A phenylalanine juts from a helix of the target, a Gp49 family protein, offering a broad, oily ring for a binder to gather around. Beside it lie more hydrophobic side chains, and a second helix presents arginines and glutamates. The binder here is a nanobody, and every structure and outcome that follows is a computer prediction, untested in the lab.

The target sequence is: MLNDQAVEQEIQEKGLTAPRVTVDHIFSMMNRVSFFFSQPAGTTSTFCHAYLDQKFYLATGHSACVSPENFDAELGRTIAERNVREQVSKRLWELEGYRLYAQLNGEKPIT

The starting nanobody, numbered sequentially rather than by an antibody scheme, is: EVQLVESGGGLVQAGGSLRLSCVASGIGASLDIAAWYRQPPGNERDWVATIFNDRTDYADSVKGRFTVSRDNAKNTLYLQMNSLEPEDTATYYCWDWLNNIWGQGTLVTVSS

Computed backbone of the complex, before any changes:
């Protein structure tokens, strides 16, 4: 794999400096994400919901066991959280990628 | 349980180099989305570098001097630090975003 410093150098040499969504930008957004858990009584399901700035819904992660005797509350939370974190990491790139596209193409604001 | 262990810290003279390692272990361990942070004595923890799958990014203060890399076969994240300055003195931490777990830190001291 090419290292990022070599890739960045080639980008500058070729003048490919148009706006782009960066890792720094996405990672700063990831630090604004909060997580909320629920575990419905009588089930083996654990849910973890992710929000940007405690307001904007991003994703929900889920874990469950087929056999109830395998249920463990802490493990269920861990699995659900990891699941939603993976979804969030992809969702933010999609949202910011489209936002940049819309800006560059002069799309009208939604009213 | 996922655990992260940093190593490679120590005392080095200004202008020198060090390579830090962060080894991830346990079921579900991965370093696909991971970062290096540092905490200077008496200060807050500051972002240093991130690896996000195959992409990397760096704080302005370390760009061109530090390189983050990952060896998936060893489940290890590296931070190569070159041209070290006294201001780089800090405890360096590895963070696994997906599992939301931190290592214990490794101390780097850069003397003039």
């Amino acid at each position: 794999m090419l290292n990022d410093q070599a890739v960045e150098q080639e980008i500058q040499e070729k003048g490919l400096t148009a706006p782009r969504v960066t890792v720094d930008h996405i990672f700063s957004m990831m630090n604004r994400v909060s997580f909320f858990f629920s575990q419905p009584a009588g089930t083996t399901s654990t849910f973890c919901h992710a929000y940007l700035d405690q307001k904007f819904y991003l994703a929900t992660g889920h874990s469950a066991c087929v056999s109830p005797e395998n249920f463990d509350a802490e493990l269920g939370r861990t699995i659900a959280e990891r699941n939603v974190r993976e979804q969030v990491s992809k969702r933010l790139w999609e949202l910011e990628g489209y936002r940049l596209y819309a800006q560059l193409n002069g799309e009208k604001p939604i009213t | 349980e996922v655990q992260l262990v940093e190593s490679g810290g120590g005392l080095v003279q200004a202008g020198g180099s060090l390579r830090l390692s962060c080894v991830a272990s346990g079921i579900g361990a991965s370093l696909d989305i991971a970062a290096w942070y540092r905490q200077p004595p008496g200060n807050e923890r500051d972002w240093v570098a991130t690896i996000f799958n195959d992409r990397t990014d760096y704080a302005d203060s370390v760009k061109g001097r530090f390189t983050v890399s990952r060896d998936n076969a060893k489940n290890t994240l590296y931070l190569q630090m070159n041209s070290l300055e006294p201001e780089d003195t800090a405890t360096y931490y590895c963070w696994d975003w997906l599992n939301n777990i931190w290592g214990q830190g490794t101390l780097v001291t850069v003397s003039s």

That phenylalanine is the target's Phe27, surrounded at the start by the binder's Ala35, Tyr37, Trp47, Thr50 and Trp95. The binder's CDR2 loop covers the target's Val23 and Asp24, while CDR3 lies along the target helix bearing Arg82, Arg85 and Glu86. Each design modifies the running best, initially this starting nanobody.

The first substitution is W97D, in CDR3. The tryptophan rests against the target's Met30 and Arg85, and its backbone hydrogen-bonds to that arginine. Predicted affinity falls steeply, and the nanobody can no longer be placed with confidence. A short, charged aspartate probably cannot replace a large nonpolar ring, even with an arginine nearby.

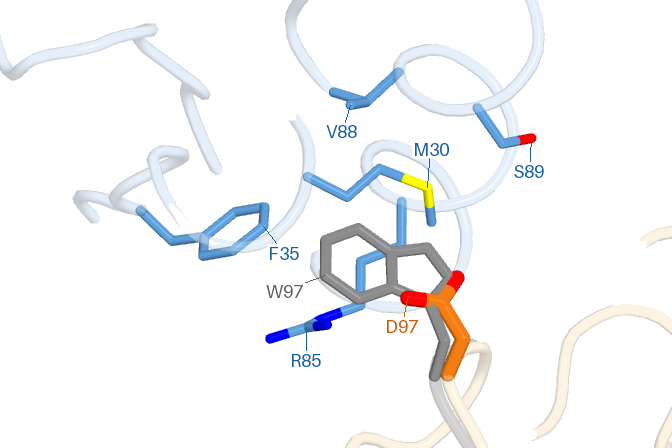
W97D is overlaid on the earlier pose, with the old side chain gray, the new one orange, and target residues including Met30 and Arg85 blue. In every panel, a dashed line is a polar contact in that particular model; the text follows the consensus of the predictions, so the two can differ.

A35L enlarges a CDR1 alanine that touches the target's Phe27. The design ranks about the same and is set aside. Leucine meets the same ring, as the binder's Trp97 now does too, but extra bulk here seems to add little.

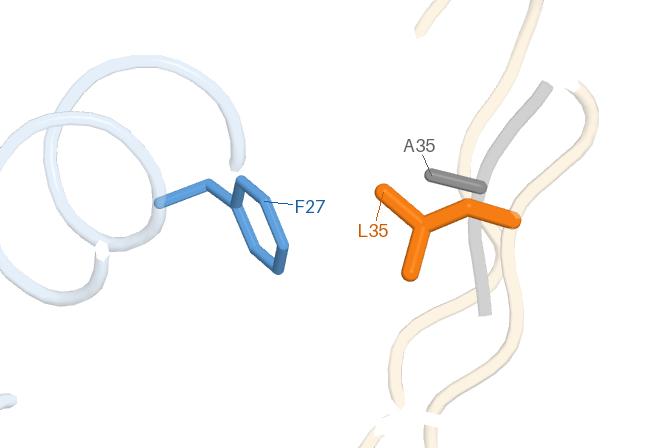
A35L is shown beside the target's Phe27.

In CDR3, N99W replaces an asparagine that hydrogen-bonds to the target's Arg82. This is a better predicted binder, and it becomes the running best. The tryptophan gives up the hydrogen bond and lies across the target's Thr78, Ile79 and Arg82. Covering that stretch of helix is probably worth more than a polar contact for which water competes.

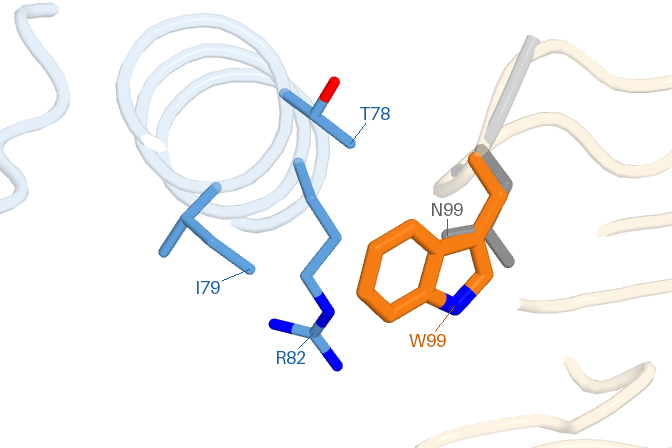
N99W appears with the target's Thr78, Ile79 and Arg82.

The binder's Thr50, in CDR2, sits against the target's Val23 and Phe27, and T50V exchanges its hydroxyl for a methyl group. Predicted affinity rises, so the substitution is kept. Valine holds the same neighbors, and the binder's Tyr37 comes back into contact with Phe27. A similar shape without the polar group likely suits these greasy surroundings.

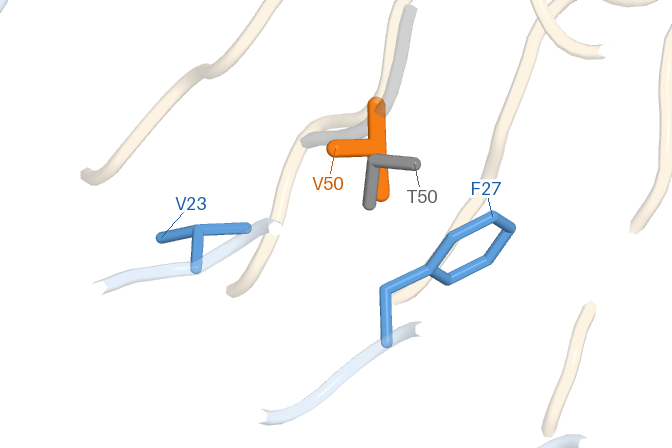
T50V is drawn with the target's Val23 and Phe27.

W97V puts a small hydrophobic residue in place of the tryptophan, which now touches the target's Met30, Arg85 and Val88 and hydrogen-bonds with Arg85 through both backbone and side chain. The design ranks far lower, with no reliable binding pose, and is dropped. Being nonpolar is apparently not enough: valine has neither the ring's reach nor its NH donor.

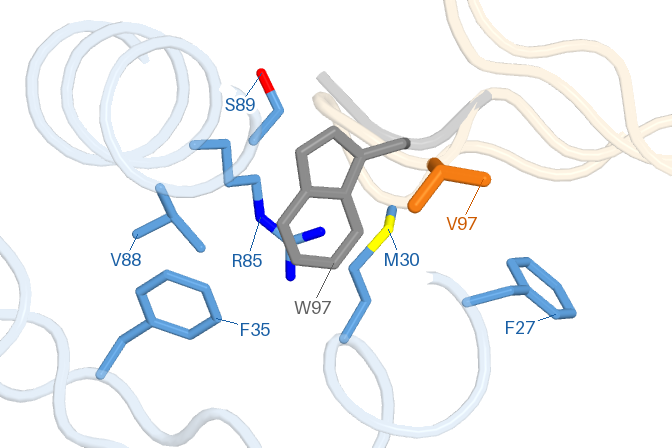
W97V is laid onto the earlier pose among target residues including Met30, Phe35, Arg85 and Val88.

Y58V changes a CDR2 tyrosine that makes no consistent contact with the target. The predicted effect is neutral, and tyrosine stays. Valine does not engage the target either. Elsewhere, the binder's Trp97 picks up the target's Phe35, while the binder's Asp57 loses its hydrogen bond to the target's Asp24 backbone.

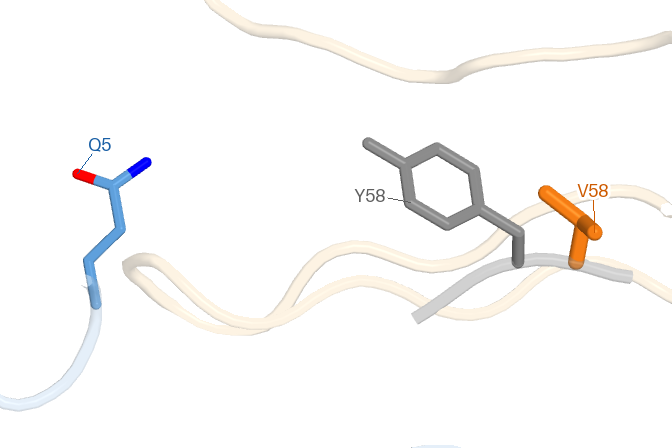
Y58V is shown with the target's Gln5.

The binder's Leu98 lies over the target's Arg82, Arg85 and Glu86, and L98N makes it polar at a similar size. The result is a poorer predicted binder, so leucine remains. Asparagine only grazes those residues. Arginine and glutamate carry their charges on hydrocarbon stalks, which leucine probably covers more effectively.

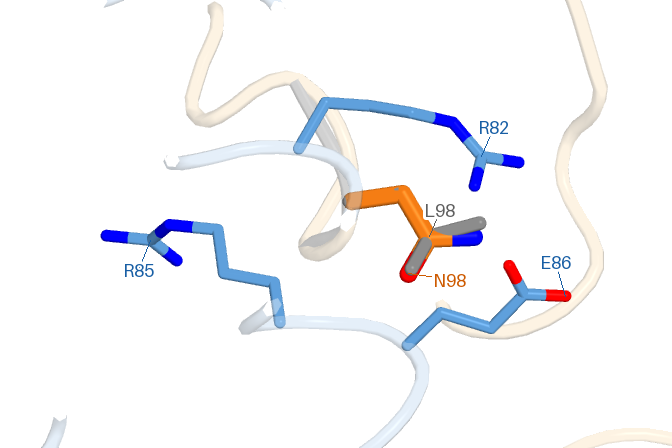
L98N faces the target's Arg82, Arg85 and Glu86.

D57E lengthens a CDR2 aspartate by one carbon. The aspartate touches the target's Val23 and Asp24 and hydrogen-bonds to the Asp24 backbone, despite the two negative charges being close. Predicted affinity falls, and the change is discarded. Glutamate still touches both residues and avoids the close approach of charges, but loses the hydrogen bond. The longer side chain may simply fit less neatly.

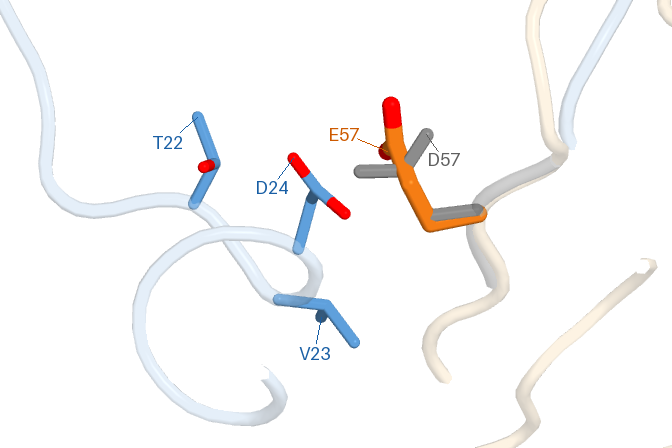
D57E is pictured with the target's Thr22, Val23 and Asp24.

The next design pairs R55K with L98Y. The CDR2 arginine contacts the target's Asp4, Val23 and Trp93, while the leucine covers the target's Arg82, Arg85 and Glu86. The predicted effect is negative, and neither is kept. Lysine retains only Val23, whereas tyrosine keeps the leucine's partners. Lost contact or awkward aromatic bulk could be responsible, and this design cannot separate them.

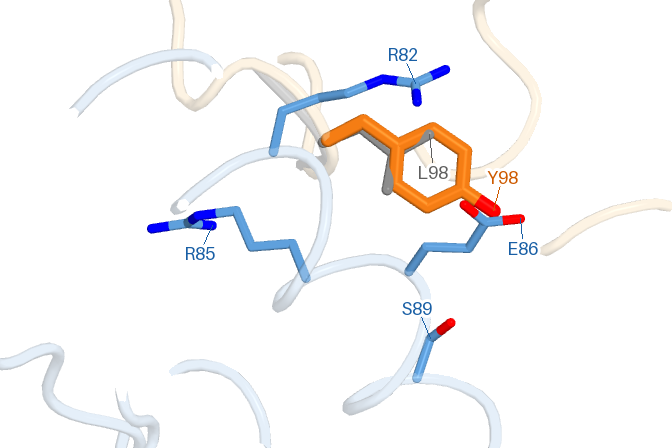
L98Y is shown with the target's Arg82, Arg85, Glu86 and Ser89.

F52L and D57G shrink two CDR2 residues together. The phenylalanine touches the target's Val23, Met30, Ser89 and Trp93, and the aspartate sits against the target's Val23 and Asp24. Predicted affinity holds about level, leaving the running best unchanged. Leucine meets the target's Val23, Ile26 and Met30, while glycine makes only glancing contact. The binder's Trp97 gains the target's Phe35, and its Val50 loses the target's Val23. Gains and losses may be cancelling.

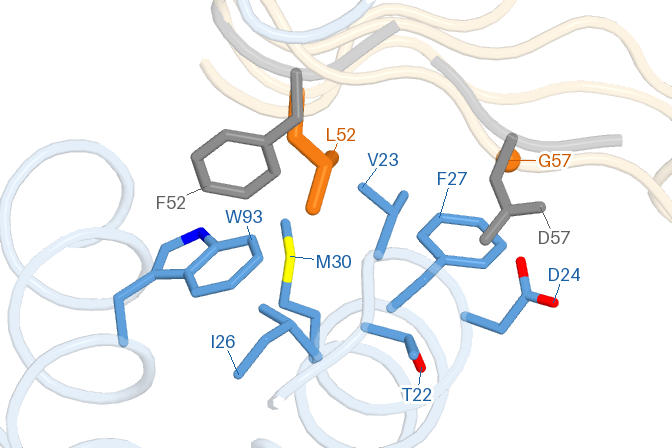
F52L and D57G appear with target residues including Val23, Asp24, Ile26, Met30 and Trp93.

R55N, on its own, shortens and neutralizes the arginine that reaches the target's Asp4, Val23 and Trp93. It ranks much as before and is not adopted. Asparagine touches just Val23, which suggests that the arginine's other contacts are dispensable. That casts some suspicion on L98Y in the earlier pair, without settling the matter.

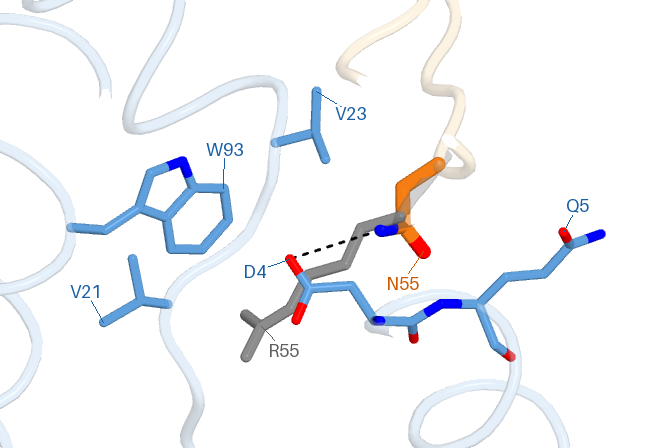
R55N is drawn near the target's Asp4, Val23 and Trp93.

D54K with R55S reverses the charge of a CDR2 aspartate that has no stable target contact, and trims the same arginine. Again the predicted effect is neutral, so both original residues stay. Lysine finds no steady partner, and serine only brushes the target's Gln5 and Val23. The binder's Asp57 gains a hydrogen bond to the target's Val23 backbone, and its charge is no longer close to the target's Asp24. This end of the loop appears tolerant.

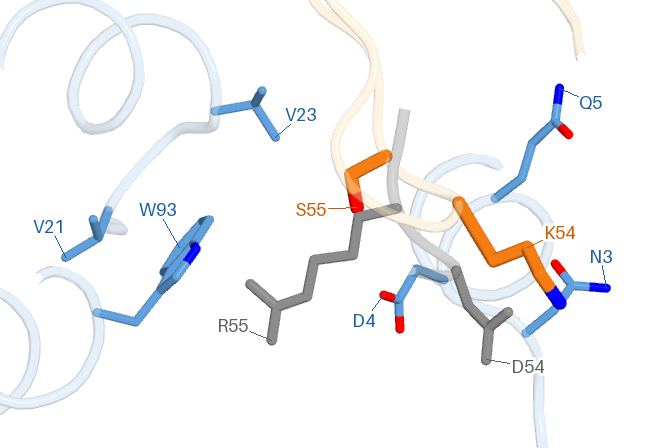
D54K and R55S are shown with target residues including Asp4, Gln5, Val23 and Trp93.

F52I and T56H also arrive together in CDR2. The phenylalanine spans the target's Val23, Met30, Ser89 and Trp93, while the threonine by now only skims Val23. This design ranks higher and takes over as the running best. Isoleucine settles against the target's Val23 and Ile26, and histidine leans on the target's Asp4 and hydrogen-bonds to its backbone. The binder's Trp97 gains the target's Phe35, while the binder's Ala35 and Val50 lose the target's Phe27 and Val23, respectively. The new hydrogen bond, the rearranged hydrophobic packing or both could explain the gain.

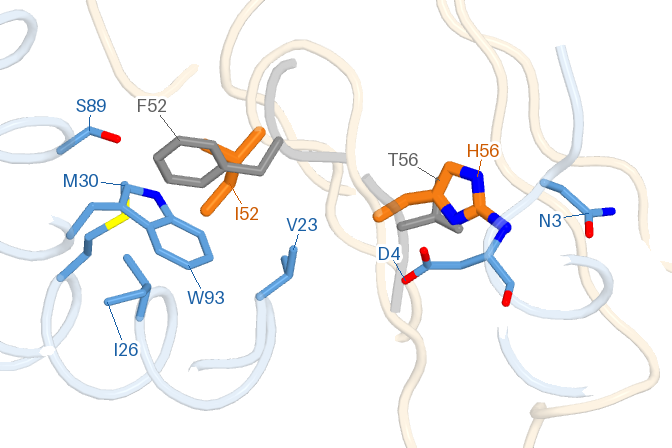
F52I and T56H appear with target residues including Asp4, Val23, Ile26 and Met30.

W97Y exchanges one aromatic residue for another. The tryptophan currently nestles among the target's Met30, Phe35, Arg85 and Val88, with its hydrogen bonds to Arg85 intact. The design is a far poorer predicted binder and is abandoned. No dependable pose emerges, so the reason is an inference: tyrosine probably cannot reproduce the shape of the double ring or the placement of its NH.

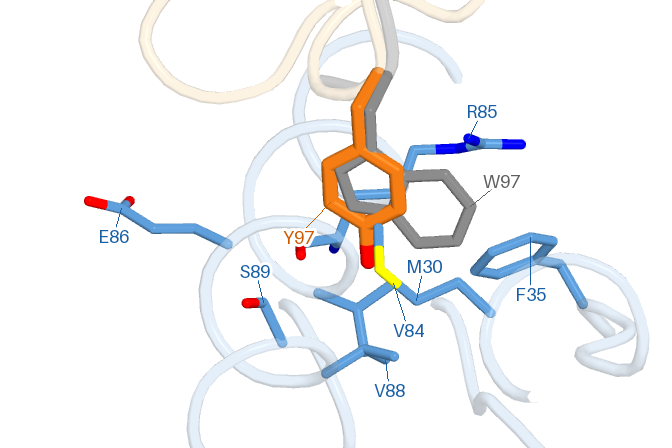
W97Y is superimposed on the earlier pose, with target residues including Met30, Phe35, Arg85 and Val88.

I52L and D57N alter the isoleucine on the target's Val23 and Ile26 and the aspartate bonded to the target's Asp24 backbone. Predicted affinity falls sharply, and neither carries forward. Both new residues keep the same neighbors, although asparagine hydrogen-bonds to the Asp24 side chain instead, and the charge repulsion is gone. These contacts do not explain so large a loss, especially as leucine at 52 was tolerated alongside glycine at 57.

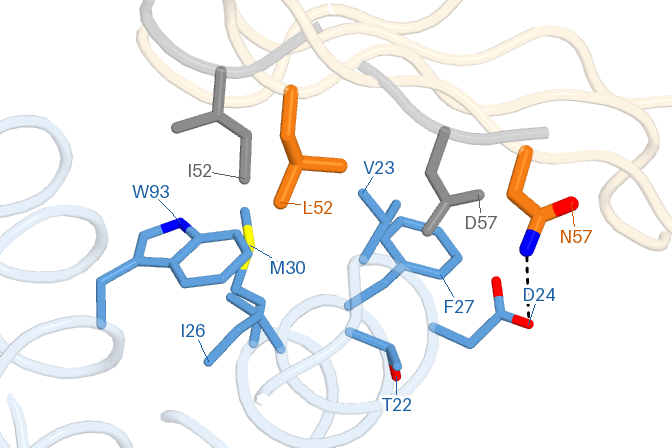
I52L and D57N are pictured with target residues including Val23, Asp24 and Ile26.

In CDR1, I33Q replaces an isoleucine that lightly brushes the target's Met30 and Ser89. The design ranks lower, and isoleucine stays. Glutamine does form a hydrogen bond to Ser89, but that may not repay the cost of stripping water from its amide.

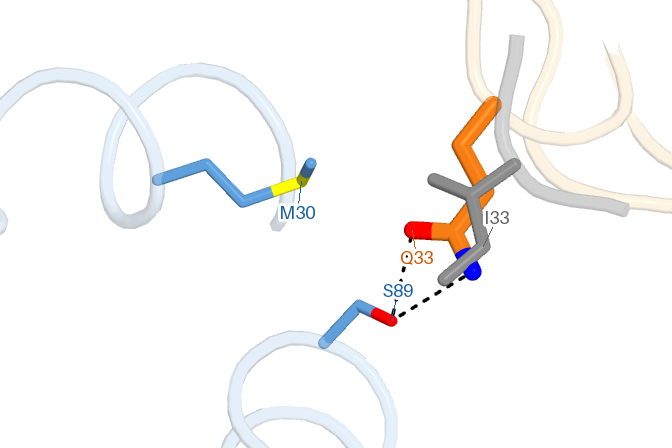
I33Q is shown with the target's Met30 and Ser89.

The best design overall carries T50V, F52I, T56H and N99W. It ranks far higher than the starting nanobody, and its interface is predicted with confidence.

Its sequence is: EVQLVESGGGLVQAGGSLRLSCVASGIGASLDIAAWYRQPPGNERDWVAVIINDRHDYADSVKGRFTVSRDNAKNTLYLQMNSLEPEDTATYYCWDWLWNIWGQGTLVTVSS

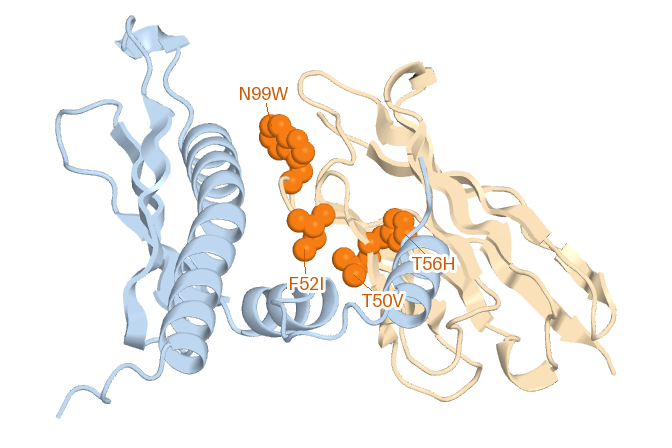
The final complex shows the target in pale blue and the binder in pale orange, with the substituted side chains as orange spheres.

Above all, the predictions favor tryptophan at binder position 97, set among the target's Met30, Phe35, Arg85 and Val88. Aspartate, valine and tyrosine each cost the modelled complex its confident pose. Next to it, they favor leucine at 98 and tryptophan at 99, laying nonpolar surface along a charged helix. Around the target's Phe27, the preferred design keeps the binder's aromatic Tyr37, Trp47 and Trp95, which were never varied, and benefits from valine at 50.

In CDR2, the predictions favor isoleucine at 52 and histidine at 56 as a pair, reaching the target's Val23, Ile26 and Asp4. Aspartate is preferred over glutamate at binder position 57, and the I52L and D57N combination is one to avoid. Positions 35, 54, 55 and 58 show some latitude. Finally, the predictions argue against trading hydrophobic residues for polar ones at binder positions 33 and 98, even where a charged neighbor or a new hydrogen bond makes the exchange look attractive.